A minibinder for a DUF4926 domain-containing protein

The target is a DUF4926 domain-containing protein from an Anaerolineales bacterium, and the binder is a minibinder of 94 residues.

Target sequence: MIKPAQYDVVEMLQPVLGANLPAGSQGTIVHQYDEEEFEIEFVDEWGETVTLVRLNRQHFLVIWRAEGEESVSVADQVAQLVDRLPENAGTQILNFAHYLSWRTQGLPQTHPV

Starting binder sequence: NDVILAALIAKVGARLILEALNEAELPEEFREEIPRFISMLKRNIAMFRRIGSPKLEGFIEGSEEILELLREAYEEGEDNYDEIEEKAEEVLRM

Folding the sequences together gives this model.
Amino acid sequence: MIKPAQYDVVEMLQPVLGANLPAGSQGTIVHQYDEEEFEIEFVDEWGETVTLVRLNRQHFLVIWRAEGEESVSVADQVAQLVDRLPENAGTQILNFAHYLSWRTQGLPQTHPV
Amino acid sequence: NDVILAALIAKVGARLILEALNEAELPEEFREEIPRFISMLKRNIAMFRRIGSPKLEGFIEGSEEILELLREAYEEGEDNYDEIEEKAEEVLRM
């Protein structure tokens, strides 16, 4: 499982309260306080700092790793999301993935359980 | 947004170089990292150019200057580590 680290690039799962930054806003981890809380720098479209915000890791998704200097795969992004969700929501994601797998394979469709 | 992601990546590149300079006790320790930083900057510059936004021109120019300084340090033995640090700080301040 990916653990957020200093200089990773992250994407917000919900708006940044008080900063007028919507869900999907991207920032860089500039400091780690502990295993759960991080300071994130958000920038504008010119690269100028907009704000620095202390956030719990449950509020963001790691999308680019400073170690290795590479994007996080879709599979690993999904894993991060599932790890943070309640069990019933994670099961709904799994059921939808089964549906997509069946549809891609051309198998007879069965309704999700 | 591609432009914002590229800007974030450019600034991270500068921070990684500055951290390596700060953590090195001997110039040889930083020198060992130079090929990795050269590879990183080439990838970043290519990405910035594919996006083609004028908002990335400063990051492209800064990254290219650092790249040239790194090549001079590694390939020609130039003692320009202060210049590398100064340019990386400039990129980070953008």

Every structure and every outcome described here is computed, and the comparisons rest on predicted interface scores, not on affinities measured in a laboratory.

The first candidate carries four changes in the binder's helix 1: I4L, K11E, R15E and L16A. In the starting design the model cannot place the binder on the target with confidence, so none of the four old residues has a contact that can be named. Predicted binding is weaker than for the starting design, which stays the working design. The candidate has no reliable placement either. Two positive charges become negative on a target with many acidic residues, which may contribute, but the four changes cannot be separated here.

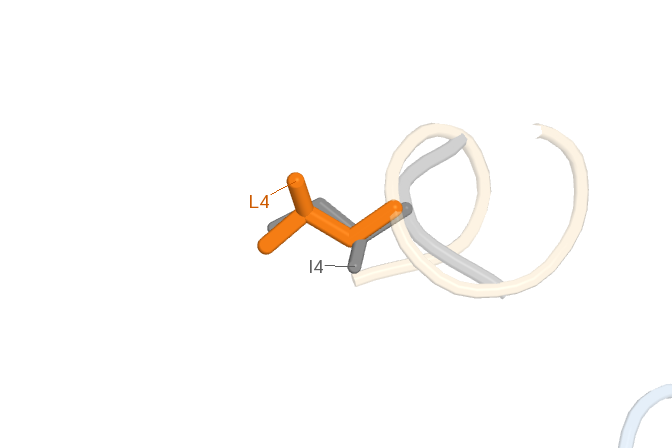
I4L in the binder, with the old side chain in gray and the new one in orange; target residues would be blue, but none is close enough to be drawn. In every panel, a dashed line is a polar contact in that particular model; the text follows the consensus of the predictions, so the two can differ.

The next candidate has a single change, V12A, also in helix 1. V12 has no dependable contact in the working design, and the change trims a branched hydrophobic side chain to a small one. Predicted affinity is about the same, and V12 is kept. The binder still has no trustworthy position on the target, so the model offers no contact-based reason for the result.

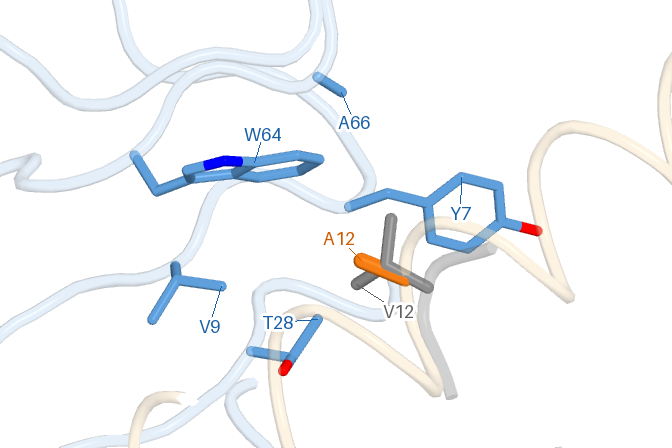
V12A in the binder, near target residues Y7, V9, T28, W64 and A66.

L8A shortens another hydrophobic side chain of helix 1. L8, like its neighbors, has no contact that the model supports with confidence. This candidate scores below the working design in the predictions, so L8 stays. A8 gains no reliable contact. Alanine offers less hydrophobic surface than leucine, a possible reason for the drop, though the uncertain placement leaves this open.

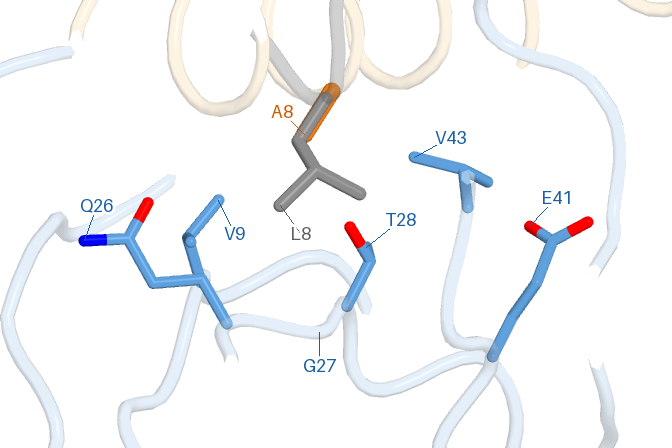
L8A in the binder, near target residues V9, Q26, G27, T28, E41 and V43.

Four changes come together in the following candidate: I4V, L5I and V12I in helix 1, and F59H in helix 3. The first three exchange one aliphatic side chain for another, while the last replaces a phenylalanine with a more polar ring. None of the old residues has a contact that can be trusted. Together the changes are expected to hurt binding, and the working design is unchanged. With no confident placement before or after, the loss cannot be assigned to any one of them.

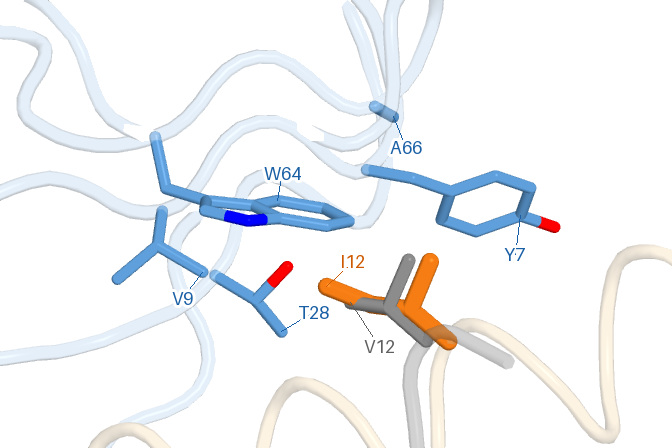
V12I in the binder, near target residues Y7, V9, T28, W64 and A66.

L8F returns to position 8 of helix 1, this time with a large aromatic side chain in place of leucine. L8 still has no assigned partner on the target. Predicted affinity decreases, and leucine remains. The model finds no sure position for F8. Since the smaller alanine also lowers the prediction here, size in one direction alone does not account for what this position needs.

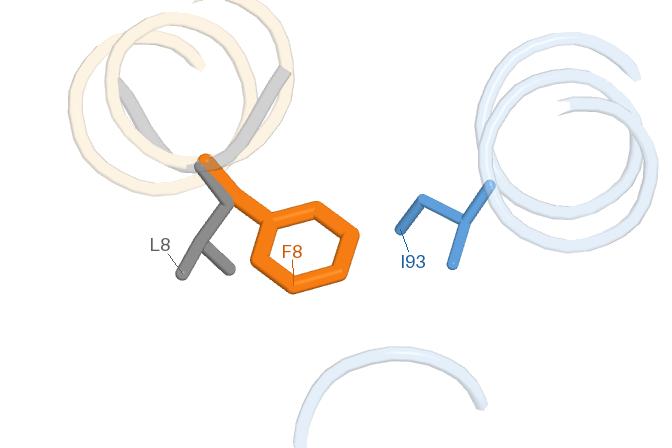
L8F in the binder, with target residue I93 drawn nearby.

K55E moves to helix 3 and turns a positive side chain into a negative one. K55 has no reliable contact in the working design. The candidate is predicted to bind less well, and K55 is retained. E55 has no dependable contact either. Repulsion from the target's many acidic residues is a plausible reason, but no modelled contact confirms it.

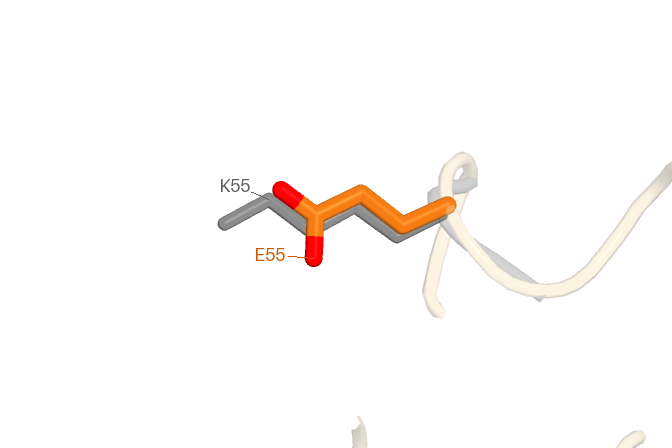
K55E in the binder, with no target residue close enough to be drawn.

Another candidate combines L8N, V12A and E19Q in helix 1 with K55P in helix 3. The old residues still lack any contact the model can vouch for. L8N puts a polar amide where a hydrophobic side chain was, E19Q removes a negative charge, and K55P removes a positive one.

Predicted binding is far stronger, and all four changes carry forward into a new working design. The binder now has a confident placement. N8 lies against V9 and G27 of the target and hydrogen-bonds to T28, both to its backbone and to its side chain. A12 rests on W64, Q19 meets Y7, and P55 sits against W46. A polar side chain at position 8 plausibly suits T28, but the gain belongs to the set. V12A alone made almost no difference in the starting design, and the other three have not been tried alone.

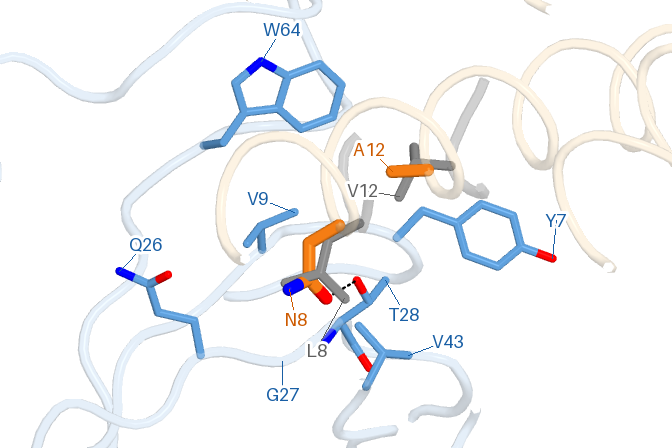
L8N and V12A in the binder, near target residues Y7, V9, Q26, G27, T28, V43 and W64.

I4K is tried on this new working design. I4, in helix 1, lies against E45 in a loop of the target, and the change puts a long, positively charged side chain beside that acidic residue. Predicted affinity is much lower, so I4 is kept. The confident placement disappears, and K4 has no contact that can be relied on. The likely reason is that the site loses hydrophobic surface which a possible attraction to E45 does not replace.

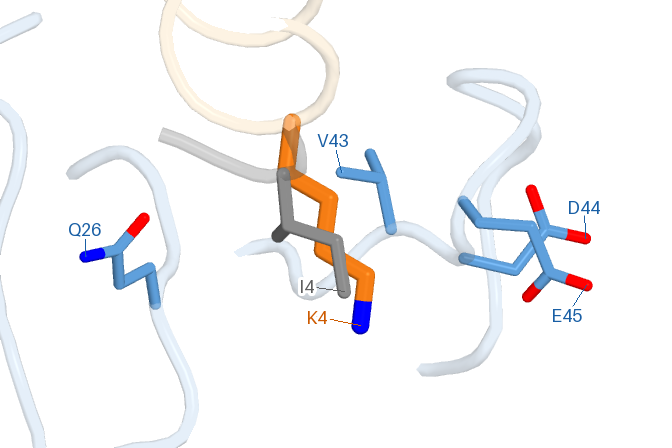
I4K in the binder, near target residues Q26, V43, D44 and E45.

N8E tests the asparagine that arrived with the set of four. N8 touches V9 and G27 and forms hydrogen bonds with T28, and glutamate is both longer and negatively charged. The candidate scores far below the working design in the predictions, and N8 remains. E8 has no confidently modelled contact. Glutamate can also form hydrogen bonds, so its charge or its extra length is the more likely problem.

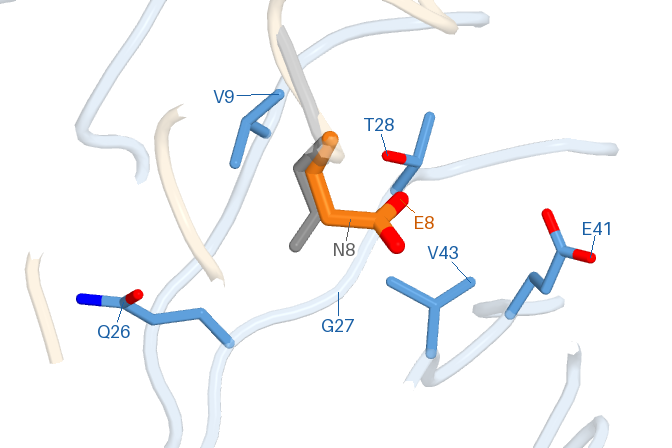
N8E in the binder, near target residues V9, Q26, G27, T28, E41 and V43.

K11E reverses a charge in helix 1. The K11 side chain hydrogen-bonds to the backbone of G47, in a target loop that also holds D44, E45 and E48. This change is expected to hurt binding badly, and K11 stays in the working design. The model no longer places the binder with confidence, and E11 has no dependable partner. A negative side chain near so many acidic residues is probably repelled.

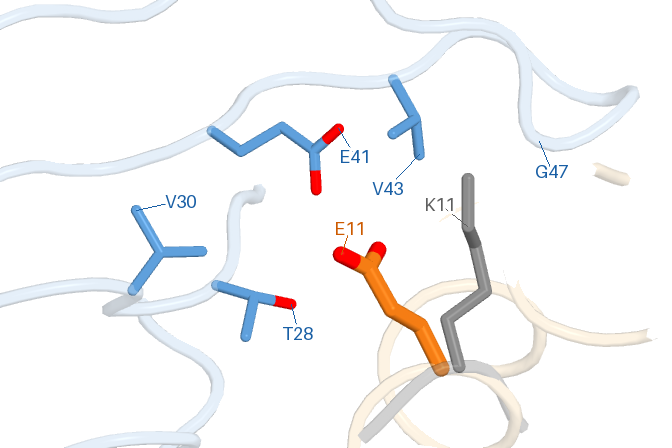
K11E in the binder, near target residues T28, V30, E41, V43 and G47.

N1A turns to the loop ahead of helix 1. N1 only grazes Q26 of the target, and alanine removes its polar group. Predicted binding is essentially unchanged, and N1 is kept. A1 has no lasting contact with the target, while K11 of the binder gains a salt bridge with E41. That new pairing brings no visible benefit in the prediction, and the contacts do not say why.

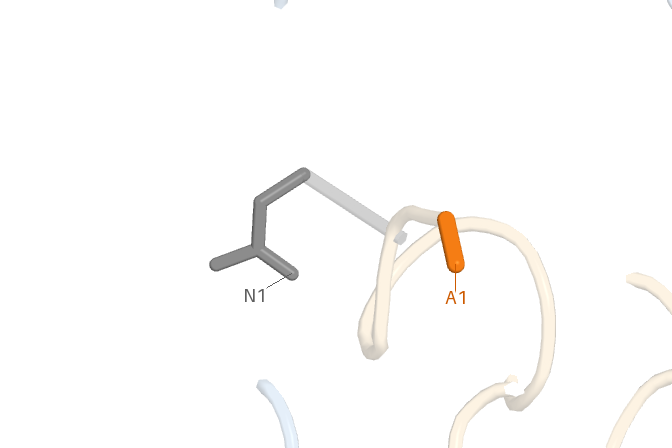
N1A in the binder, with no target residue close enough to be drawn.

I4R places arginine where I4 rests against E45. Like lysine, arginine is long and positively charged, but its larger end group can form more hydrogen bonds. Predicted affinity falls steeply, and isoleucine holds its place. The confident placement is lost again, with no reliable contact for R4. As with lysine, the opposite charge of E45 does not seem to make up for the missing hydrophobic side chain.

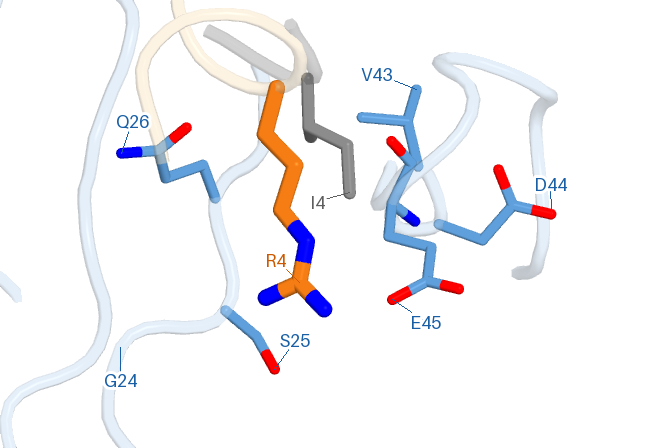
I4R in the binder, near target residues G24, S25, Q26, V43, D44 and E45.

L16K changes a hydrophobic residue of helix 1 that lies against Y7 and A66 of the target. Lysine is similar in reach but carries a positive charge, and acidic E69 is nearby. Predicted binding is weaker, and L16 is retained. Yet K16 keeps its contacts with Y7 and A66, hydrogen-bonds to the backbone of A66 and forms a salt bridge with E69, while K11 pairs with E41. Counted by contacts, this candidate looks richer, so they do not explain its loss. One possibility is the cost of taking a charged group out of water.

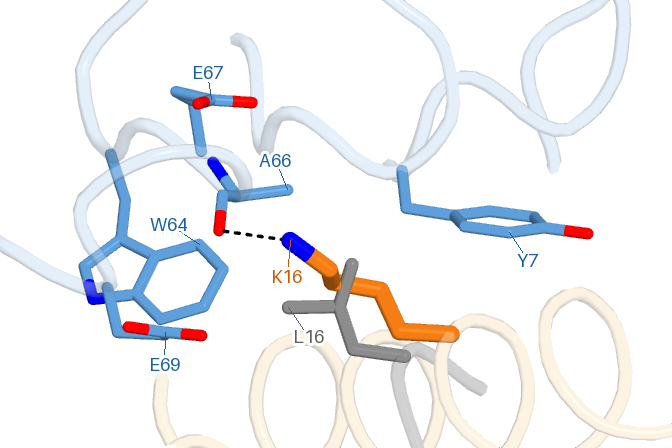
L16K in the binder, near target residues Y7, W64, A66, E67 and E69.

N1S goes back to the loop before helix 1, where N1 brushes against Q26. Serine is smaller than asparagine but still polar. The candidate scores above the working design in the predictions, so S1 is carried forward. Its contact is as slight as before, a light touch on Q26. The contacts give no clear reason for the improvement.

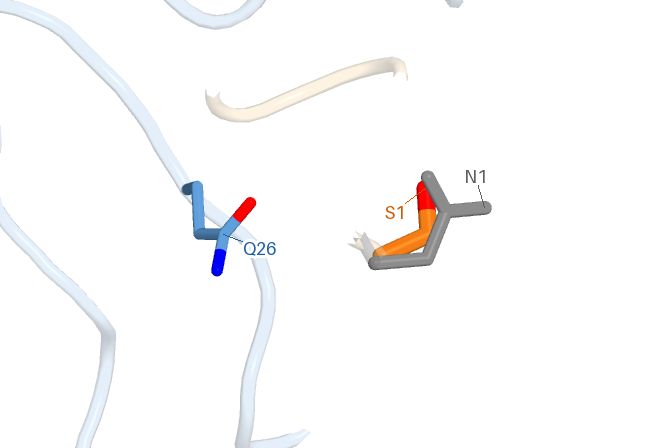
N1S in the binder, near target residue Q26.

M40N lies in helix 2. M40 rests against E69, a strand residue of the target, and asparagine replaces its long hydrophobic side chain with a shorter polar one. The change is expected to help, and N40 joins the working design. N40 still touches E69 and now hydrogen-bonds to it, and L16 also reaches E69. In exchange, R36 no longer lies against E69, and R43 loses its hydrogen bond to the backbone of G68. A polar partner for a charged residue is the likely source of the gain.

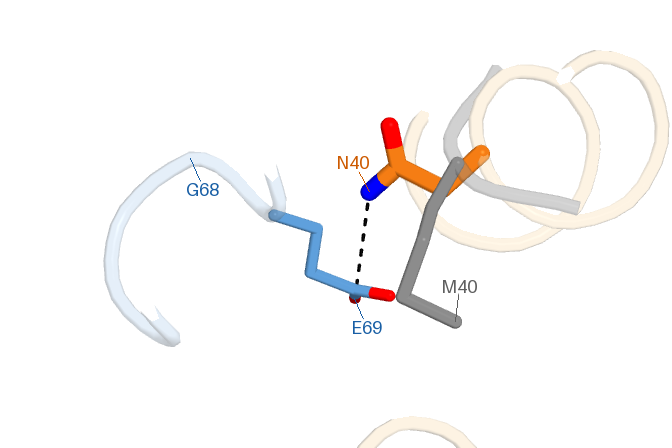
M40N in the binder, near target residues G68 and E69.

A7V adds bulk in helix 1. A7 makes only light contact with V43, D44, E45 and G47 of the target. Predicted affinity is higher with valine, and V7 is kept. The new side chain lies firmly against E45. Elsewhere, K11 gives up its salt bridge with E41 and F59 no longer touches G47, so the improvement comes despite two losses. Valine's larger hydrophobic surface probably fills the space better than alanine's.

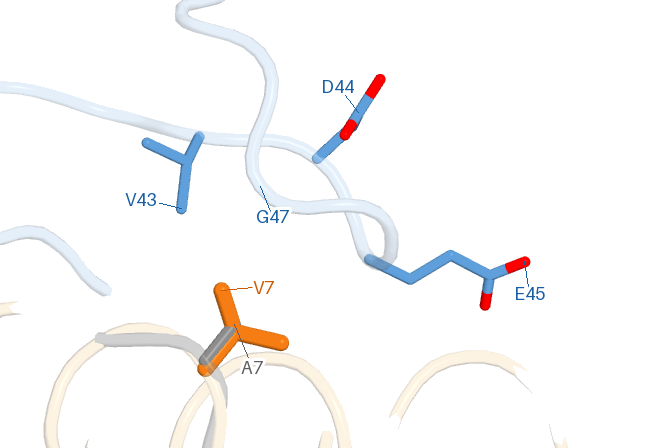
A7V in the binder, near target residues V43, D44, E45 and G47.

L16I keeps position 16 hydrophobic and the same size, but moves the branch of the side chain closer to the backbone. L16 touches Y7, A66 and E69 in the working design. Predicted affinity barely moves, and leucine stays. I16 keeps all three contacts and adds W64, while L5 comes to rest against Q26. The two side chains are about equally greasy, which fits the small effect.

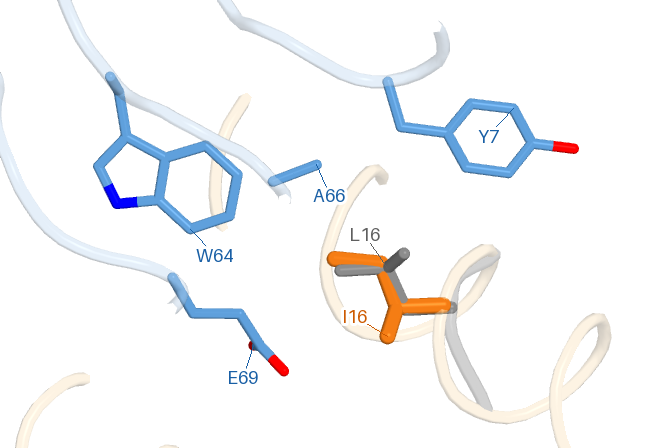
L16I in the binder, near target residues Y7, W64, A66 and E69.

L16F puts a bulky aromatic ring at the same position, again in place of a leucine that meets Y7, A66 and E69. Aromatic neighbors such as Y7 and W64 might seem to welcome it. Predicted binding is much weaker, and L16 remains. The binder loses its confident placement, and F16 has no contact to rely on. The ring is probably too large for the space that leucine and isoleucine fill.

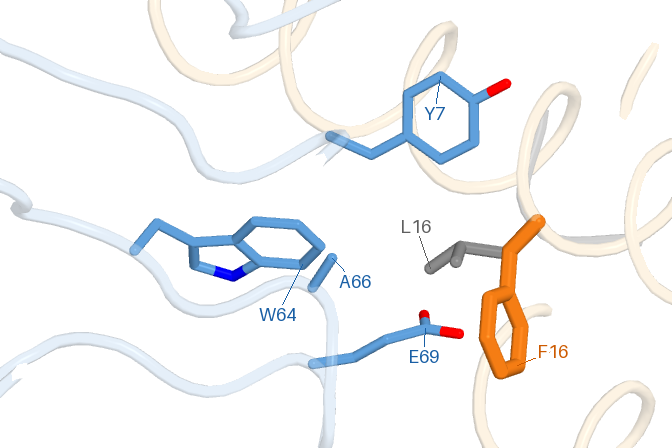
L16F in the binder, near target residues Y7, W64, A66 and E69.

The best design overall is therefore the one reached with A7V. It differs from the start by N1S, A7V, L8N, V12A, E19Q, M40N and K55P, and its predicted binding is far stronger.

Final binder sequence: SDVILAVNIAKAGARLILQALNEAELPEEFREEIPRFISNLKRNIAMFRRIGSPPLEGFIEGSEEILELLREAYEEGEDNYDEIEEKAEEVLRM

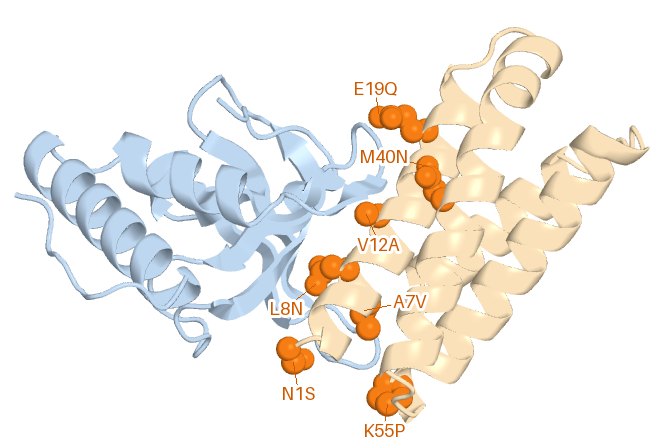
The whole final complex, with the target in pale blue, the binder in pale orange and the side chains that differ from the start shown as orange spheres.

For this target, the predictions favor a binder whose helix 1 carries most of the interface, with support from helices 2 and 3. Near the start of helix 1, hydrophobic side chains suit the loop around D44 and E45. I4 and V7 both lie there, and lysine or arginine at position 4 is predicted to be very costly despite the acidic surroundings. Position 8 favors asparagine, which pairs with T28. Glutamate fails there in the confidently placed complex, while alanine and phenylalanine did no better than leucine in the starting design.

Farther along the helix, position 12 accepts a small alanine against W64. Position 16 wants a mid-sized aliphatic side chain against Y7 and A66: leucine and isoleucine are nearly equal, lysine is worse and phenylalanine much worse. Positive charge is useful where it has a definite partner. K11 reaches the backbone of G47, and R15 forms a salt bridge with E41. Glutamate at position 11 is strongly disfavored on its own, whereas at position 15 it was tried only among other changes.

In helix 2, a polar residue at position 40 suits E69, and R43 hydrogen-bonds to the backbone of that same residue. In helix 3, P55 and F59 lie against W46. Glutamate at position 55 is predicted to hurt, but the value of proline there, like that of glutamine at position 19, is known only from a set of changes. Serine at position 1 helps for reasons the contacts do not show.

What the predictions advise against is negative charge facing this acidic surface, charge in place of the hydrophobic residues at positions 4 and 16, and an oversized ring at position 16. They also caution against counting contacts, since a candidate can gain a salt bridge and still be predicted to bind less well.